# Antibody contacts on a MerR-type domain protein

One arginine stood out at this site: projecting from a target helix, it was held by the starting antibody's light chain through charge pairing, hydrogen bonding and aromatic packing. The target was an HTH merR-type domain-containing protein from unclassified Planctomycetaceae, and the binder was an antibody Fv.

Target sequence: MPQEPLLTTEQLAEALKIPETLIRSFRDQGLLPPVAASPEADSSEPRYMRSEVVRSLRQHPEAMDAIRQAMRQS

Starting Fv: VH: EVQLQQSGPELVKPGASVKISCKTSGYTFTNNIIYWVKQSLGKSLEWIGGNDPAFGITTYKQFFKGKATLTVDKSSSTAYMELRSLTSEDSAVYYCAREGNILLSPFAFWGQGTSVTVSS VL: DIVMTQSQKFMSTSVGDRVSVTCKSSQNIGDGLAWYQQKPGQSPKALIYSASYRHSGVPDHFTGSGSGTDFTLTISNVQSADLAEYFCQQYLTTSYTFGGGTKLEIK

A model of the two together, with the target as the first chain:
Amino acid sequence: MPQEPLLTTEQLAEALKIPETLIRSFRDQGLLPPVAASPEADSSEPRYMRSEVVRSLRQHPEAMDAIRQAMRQS
Amino acid sequence: EVQLQQSGPELVKPGASVKISCKTSGYTFTNNIIYWVKQSLGKSLEWIGGNDPAFGITTYKQFFKGKATLTVDKSSSTAYMELRSLTSEDSAVYYCAREGNILLSPFAFWGQGTSVTVSS
Amino acid sequence: DIVMTQSQKFMSTSVGDRVSVTCKSSQNIGDGLAWYQQKPGQSPKALIYSASYRHSGVPDHFTGSGSGTDFTLTISNVQSADLAEYFCQQYLTTSYTFGGGTKLEIK
Repeated sequence: MPQEPLLTTEQLAEALKIPETLIRSFRDQGLLPPVAASPEADSSEPRYMRSEVVRSLRQHPEAMDAIRQAMRQS
Repeated sequence: EVQLQQSGPELVKPGASVKISCKTSGYTFTNNIIYWVKQSLGKSLEWIGGNDPAFGITTYKQFFKGKATLTVDKSSSTAYMELRSLTSEDSAVYYCAREGNILLSPFAFWGQGTSVTVSS
Repeated sequence: DIVMTQSQKFMSTSVGDRVSVTCKSSQNIGDGLAWYQQKPGQSPKALIYSASYRHSGVPDHFTGSGSGTDFTLTISNVQSADLAEYFCQQYLTTSYTFGGGTKLEIK
């Protein structure tokens, strides 16, 4: 049974096609879902499920506005 | 240019199965999700499910679980949908569609459609 | 599932007119709404994303508006090439649903 992989902020930026700096900004603003815990993961590097990040960001108009701006200037 | 080229029309008998292909070009196959959509004659569009080829994840609308099987072949950049135990209610045009961006535009590019006709 | 309702199944118009296609969702979807155009015998074509943003190559006489539950696609100065069926679609959730469609015809 396939499971959604846990992604670092760098991998999340690649998967969503938005800048990593914007991902970090969302994290700092509390717009990302709670980090996933893993016994094998480095506790200093948060991990995320892409599907939960997408759902969270879509519920925040300010995040979606920032994403649209970033994609227009790239 | 992004292109999604679907296999040709199918005329099949009830109880049979059919496998529709969607060959993609113009982008890196693993970068985007491929979705499948059903359109019955004179009716709206129904999302069936999708494949995320980067992670090997397949999702289905609940109604289509057990009816549709979605697979991908990365080496040929092709997505497939198999429909089984066909009845007349499965007669429709089936589309593959690619997301533009999962956050912004889920059905940005569409294949030309594949007509499936189930008749006795 | 989020139900998308297009109350007008058919609309008749003339070249040069202004028409509005409406779409209502059963719950607040913010701006997570897309519009598609399907000409007879063709596949759907993406017109609008995020309720009001045109896809590349879409003429500017197509205007999307609304948020929350009530959305409108406005076609100003209707042209013969605009004769098609128009569908709305929500994507607040990944359980995507479409409206029933509105067929635009010329008298």

H: and L: mark the binder's heavy and light chains, each numbered sequentially, and unprefixed residues belong to the target. Each variant was built on and compared with the best design so far, called the reference. However plausible, the structures and binding effects described here were computed, not measured.

## The loops around R68, R50 and R58

Variant 1 combined N to F at position H:31, Y to G at L:49 and S to D at L:50, and was predicted to be deleterious. In the reference, the H:N31 backbone hydrogen-bonded to K17, L:S50 hydrogen-bonded to R68, and framework residue L:Y49 grazed R72. The variant could not be placed reliably, leaving the cause unclear.

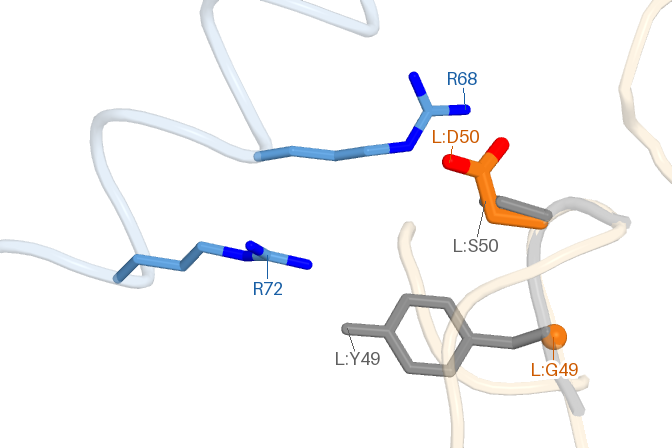
S to D at L:50 and Y to G at L:49, overlaid on the earlier pose near R68 and R72, with old side chains gray, new ones orange and target residues blue. These views use one predicted model apiece and draw its polar contacts as dashes; some don't hold up in repeat predictions, and the text doesn't count them.

Variant 2 changed F to Y at position H:55, T to S at L:93 and T to D at L:94. The calculation favored it, and it became the reference. In CDR-L3, L:D94 formed a salt bridge with R55 where threonine had made no lasting contact, L:S93 brushed R58, and L:Y96 gained a hydrogen bond to R58. H:Y55 kept P5 but traded L7 for R50. The new charge pair was a plausible contributor, though it was never tested alone.

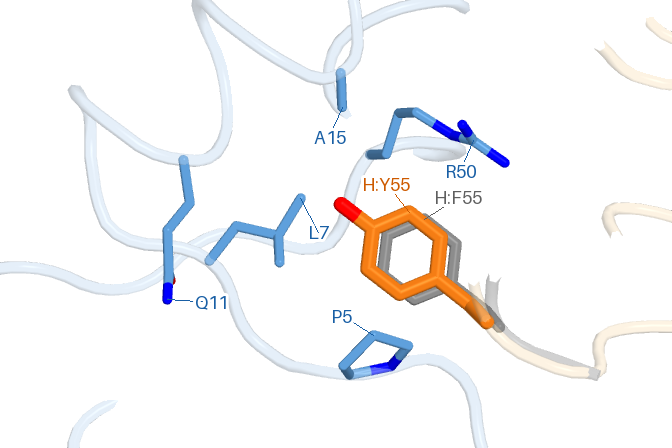
F to Y at H:55, with P5, L7 and R50.

Variant 3, with L to S at position H:104 and Y to D at L:91, was disfavored by the calculation. H:L104 had rested against I67 and R68, and the L:Y91 backbone had hydrogen-bonded to R58. No dependable pose emerged, but the smaller polar side chains may have covered the helices less well.

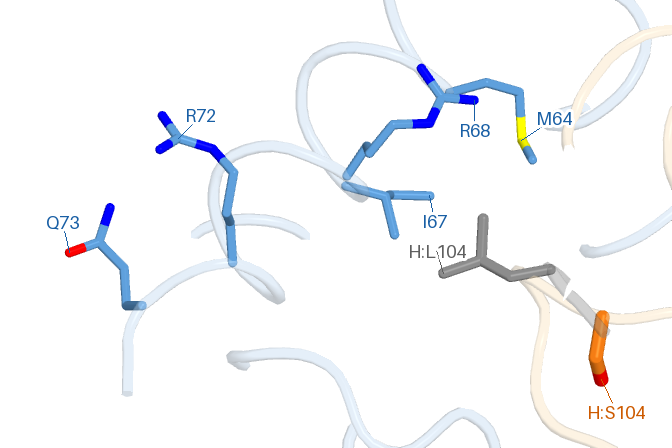
L to S at H:104, with M64, I67 and R68.

In variant 4, Y to R at position H:55 and N to S at H:101 were together predicted to be deleterious. The tyrosine had lain against P5 and R50, and the asparagine had hydrogen-bonded to the L16 backbone. The new arrangement was uncertain, so repulsion between the added arginine and R50 remained a guess.

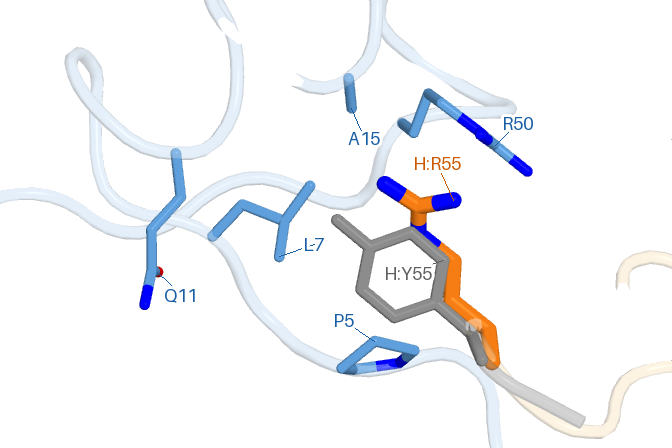
Y to R at H:55, overlaid on the earlier pose beside P5, L7 and R50.

Variant 5 carried Y to F at position H:55, Y to N at L:53 and L to P at L:92, and the calculation strongly disfavored it. L:Y53 had supplied packing and a hydrogen bond to R68, while L:L92 had covered R58 and Q59. No trustworthy pose was available. Since phenylalanine had been accommodated at H:55 originally, suspicion fell more on the light chain, where proline could have distorted CDR-L3.

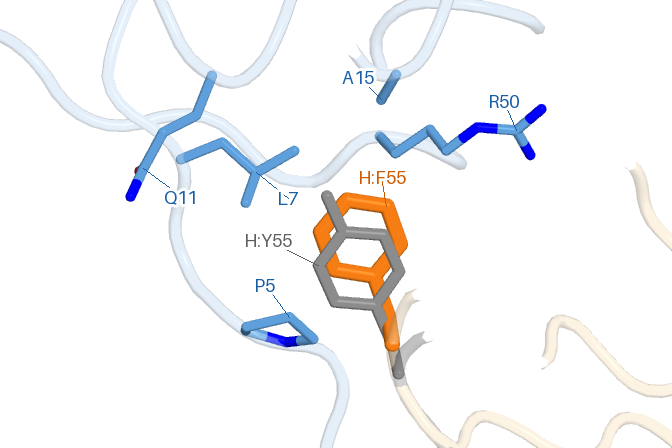
Y to F at H:55, near P5, L7 and R50.

Variant 6 paired D to F at position H:52 with Y to R at L:53 and was predicted to be deleterious. H:F52 lay against R50 without the former salt bridge, and L:R53 lost the tyrosine's hydrogen bond while bringing positive charge near R68 and R72. The binder shifted, and new salt bridges from H:E99 to K17 and R50 apparently did not compensate.

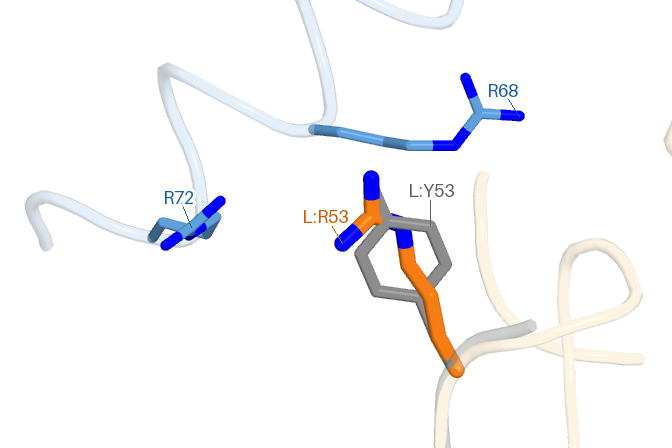
Y to R at L:53, beside R68 and R72.

## The edges near P61 and the target's N-terminus

Variant 7, G to N at position L:30 alone, was predicted to be beneficial and was carried forward. Glycine had made no steady contact, whereas asparagine lightly touched R58, Q59 and P61. The pose moved, bringing H:I102 onto L57 and I67 and H:L103 onto R68, while hydrogen bonds to K17 and L16 and the packing of H:Y55 on R50 disappeared. The benefit may have come from this reseating as much as from the asparagine's own contacts.

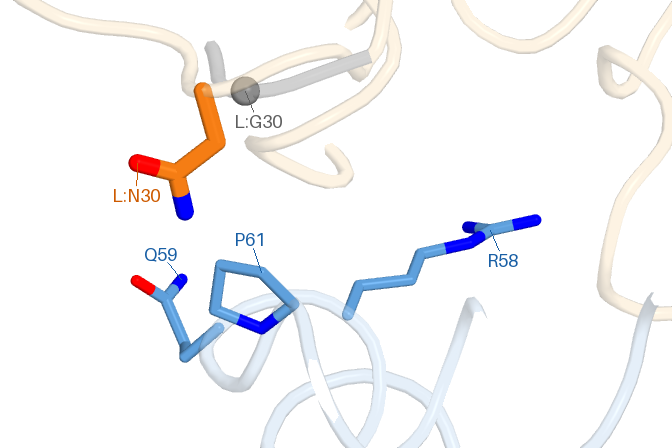
G to N at L:30, facing R58, Q59 and P61.

Variant 8 changed D to N at position H:52 and I to V at H:57. Favored by the calculation, it became the reference. Valine packed against E4 as isoleucine had, while H:N52 gave up the salt bridge and only skimmed R50. These contacts did not explain the gain.

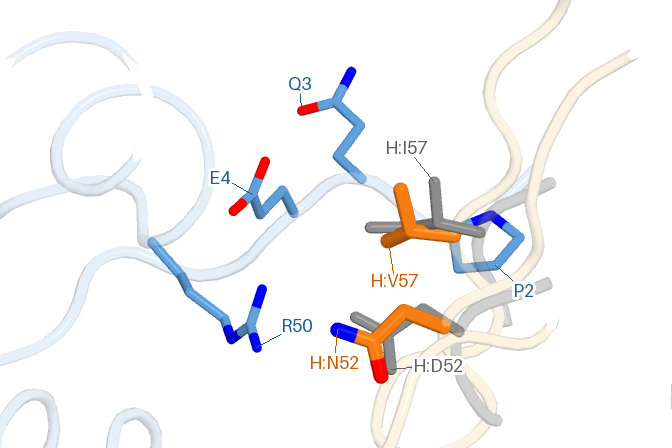
I to V at H:57 and D to N at H:52, with E4 and R50.

For variant 9, G to Q at position H:56 with Y to R at L:91, the prediction was strongly deleterious. H:G56 had scarcely reached P2, and L:Y91 had leaned on R58. Replacing that ring with a like charge could have repelled R58, although there was no reliable pose to confirm it.

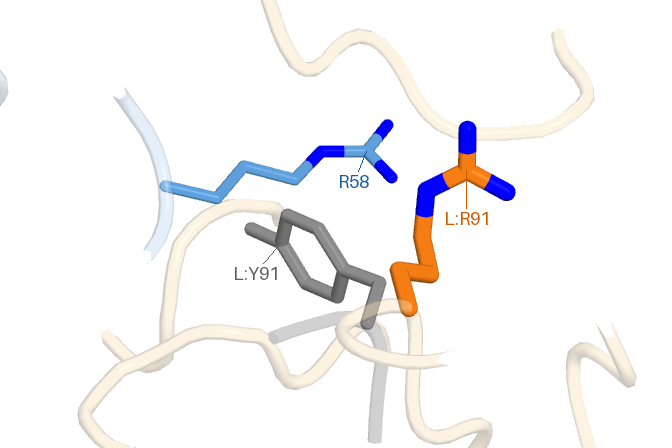
Y to R at L:91, next to R58.

Variant 10 introduced Y to M at position H:55 and E to D at H:99, and was heavily disfavored by the calculation. Methionine kept P5 and added L7, but the shorter acid lost the salt bridge from H:E99 to R50. The pose shifted, with H:I102 leaving L57 and I67 and H:L103 moving onto V54 and L57. With H:52 already neutral, R50 may have been left without an acidic partner, though losing the aromatic ring could also have mattered.

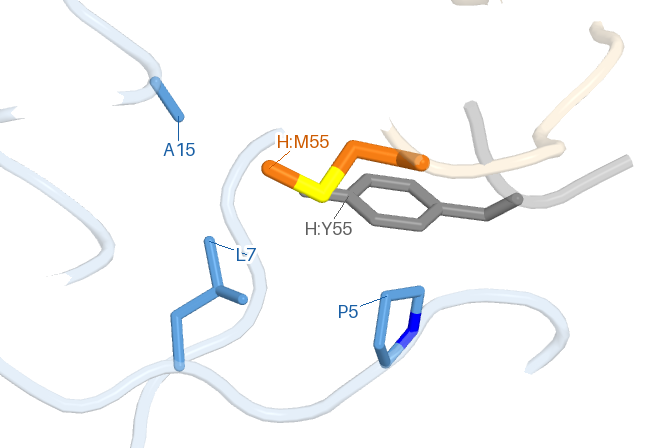
Y to M at H:55, with P5, L7 and A15.

## The hydrophobic patch and its neighbors R50 and K17

Variant 11, I to L at position H:102, was predicted to be deleterious. This CDR-H3 residue still touched V54 and I67 but lost L57 and its backbone hydrogen bond to R58, and L:Y91 no longer packed against R58. Because the side chains are isomers, shape appeared to matter here beyond hydrophobicity.

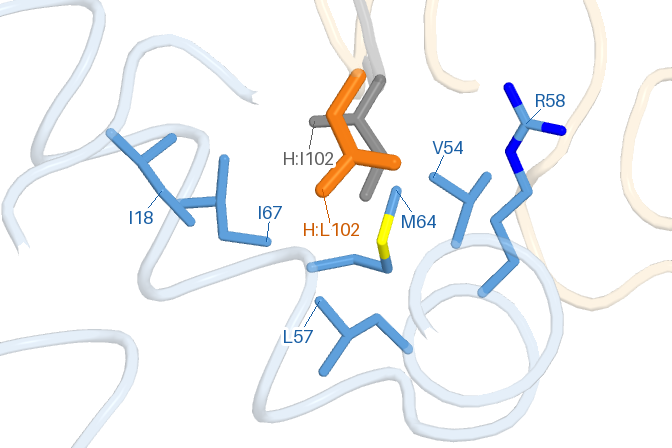
I to L at H:102, among V54, L57, R58 and I67.

Variant 12 joined I to D at position H:33 with E to D at H:99. It was predicted to be beneficial, and both changes were kept. H:D99 again made no steady contact, but H:D33 formed a salt bridge with R50, which isoleucine had only grazed. Hydrogen bonds to K17 and the L16 backbone returned, and H:L103 gained L16 and left R68, while H:I102 left L57 and I67. Comparison with variant 10 suggested that R50 needed an acid, which different loops could supply.

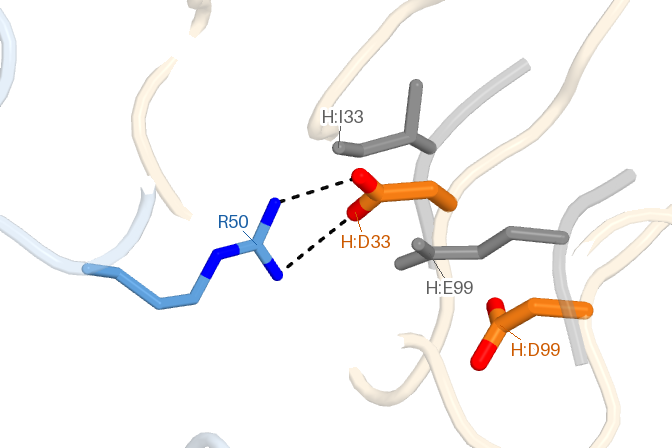
I to D at H:33 and E to D at H:99, around R50.

In variant 13, N to K at position H:32 and D to G at H:33 were strongly disfavored by the calculation. Neither new residue held a target contact, so the R50 salt bridge vanished, and the H:N31 backbone bond to K17 went too. Placing lysine where asparagine had brushed K17 may have added repulsion.

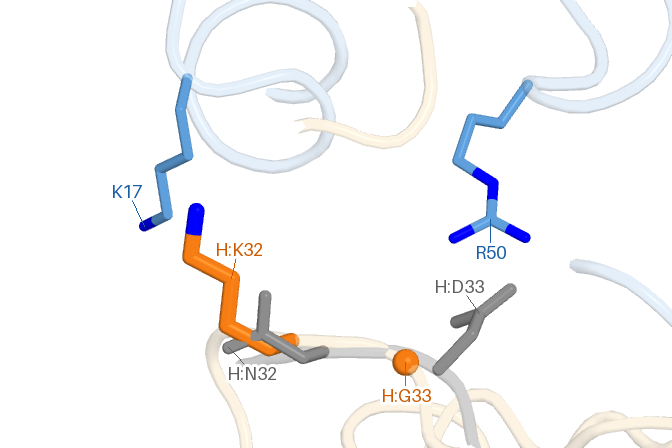
D to G at H:33 and N to K at H:32, with K17 and R50.

Variant 14, L to Y at position H:104, was predicted to be about neutral, and the reference kept leucine. Leucine had contacted I67, R68 and M71, whereas tyrosine lay against M64 and I67. One bulky side chain seemed to cover this helix about as well as the other.

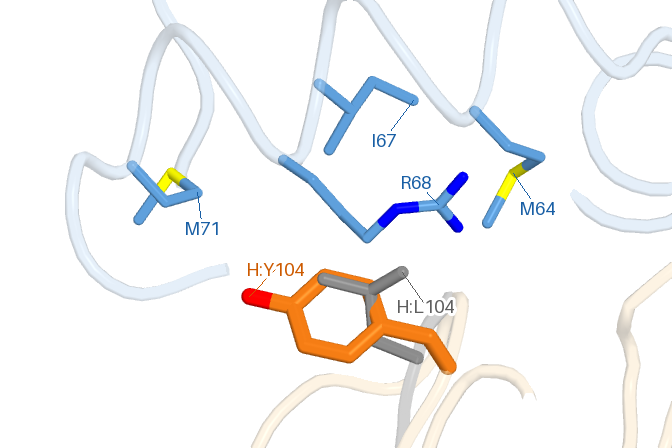
L to Y at H:104, with M64, I67, R68 and M71.

Variant 15 changed L to Q at positions H:103 and H:104 and D to Q at L:31, a set the calculation disfavored. H:L103 had nestled among L16, V54, L57 and I67. In a shifted pose, its replacement kept only I67 from that group and hydrogen-bonded to R68 and the M64 backbone. H:Q104 lost the leucine's packing, L:Q31 lost the R68 salt bridge, and hydrogen bonds from H:N31, H:N101 and L:S50 disappeared. The new polar contacts apparently did not repay these losses, though no single change could be blamed.

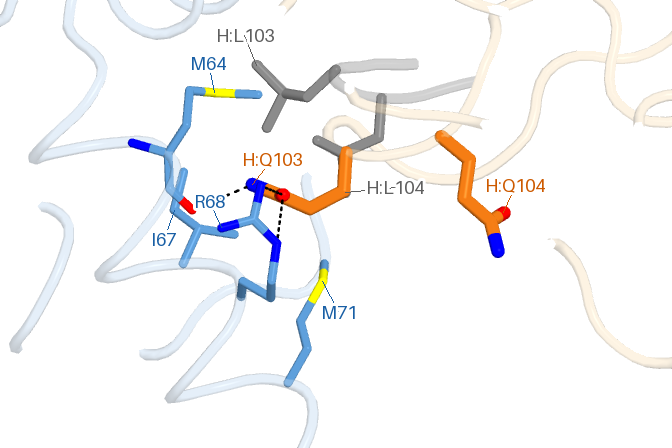
L to Q at H:103 and H:104, with the old binder overlaid on the new pose near M64, I67, R68 and M71.

Variant 16 made one change, D to N at position H:33, which was predicted to be deleterious. The salt bridge to R50 dwindled to a glancing contact, and H:N31 lost its bond to K17. Since asparagine is nearly the same size as aspartate, this pointed to charge as the useful property at H:33.

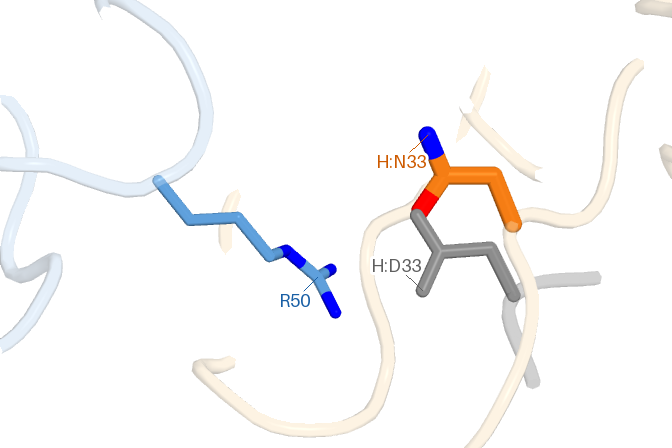
D to N at H:33, beside R50.

Variant 17, N to D at position H:31, came out roughly neutral in the calculation and was not kept. Both residues hydrogen-bonded to K17 through the binder's backbone, which probably explained why this similarly sized replacement made little difference.

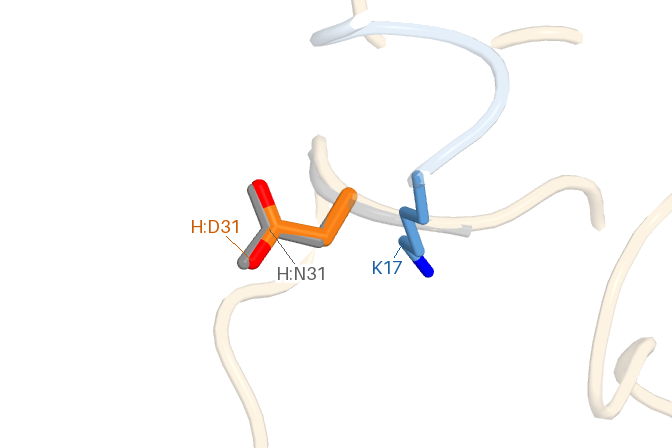
N to D at H:31, beside K17.

## The whole interface

The best design was variant 12, which had a confidently modelled interface and was strongly favored over the start by the calculation. Its new residues were H:D33, H:N52, H:Y55, H:V57, H:D99, L:N30, L:S93 and L:D94.

Final Fv: VH: EVQLQQSGPELVKPGASVKISCKTSGYTFTNNDIYWVKQSLGKSLEWIGGNNPAYGVTTYKQFFKGKATLTVDKSSSTAYMELRSLTSEDSAVYYCARDGNILLSPFAFWGQGTSVTVSS VL: DIVMTQSQKFMSTSVGDRVSVTCKSSQNINDGLAWYQQKPGQSPKALIYSASYRHSGVPDHFTGSGSGTDFTLTISNVQSADLAEYFCQQYLSDSYTFGGGTKLEIK

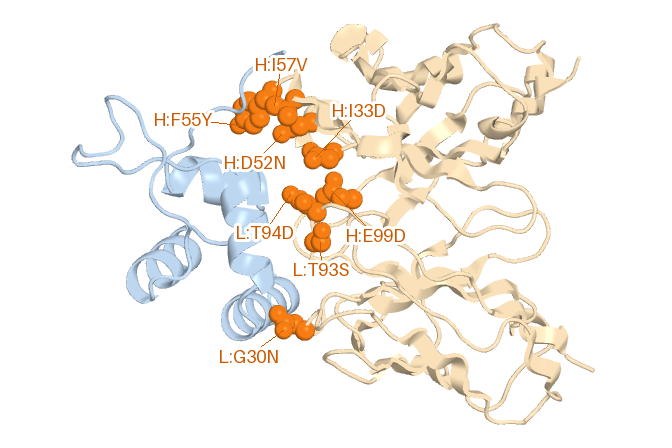
The final complex, with the target pale blue, the binder pale orange and side chains that differ from the start as orange spheres.

Overall, the predictions favored a hydrophobic CDR-H3 surrounded by partners for the target's arginines. H:L103 covered L16, V54, L57 and I67, H:104 accepted a bulky leucine or tyrosine, and H:102 preferred isoleucine to leucine. Acids at H:33, L:94 and L:31 met R50, R55 and R68, respectively, with the clearest evidence for H:33. Tyrosines at L:91 and L:96 held R58, while L:Y53 and L:S50 flanked R68. At the edges, asparagine was favored over glycine at L:30 near P61, H:Y55 covered P5, and H:N31 and H:N101 hydrogen-bonded to K17 and L16.

The predictions disfavored variants that left R50 without an acid, added positive charge near the target's basic residues, or made the CDR-H3 leucines polar, although the latter two patterns came only from combined changes. Extra negative charge was not enough in itself: the favored designs placed acids within reach of arginines while preserving the hydrophobic and aromatic packing.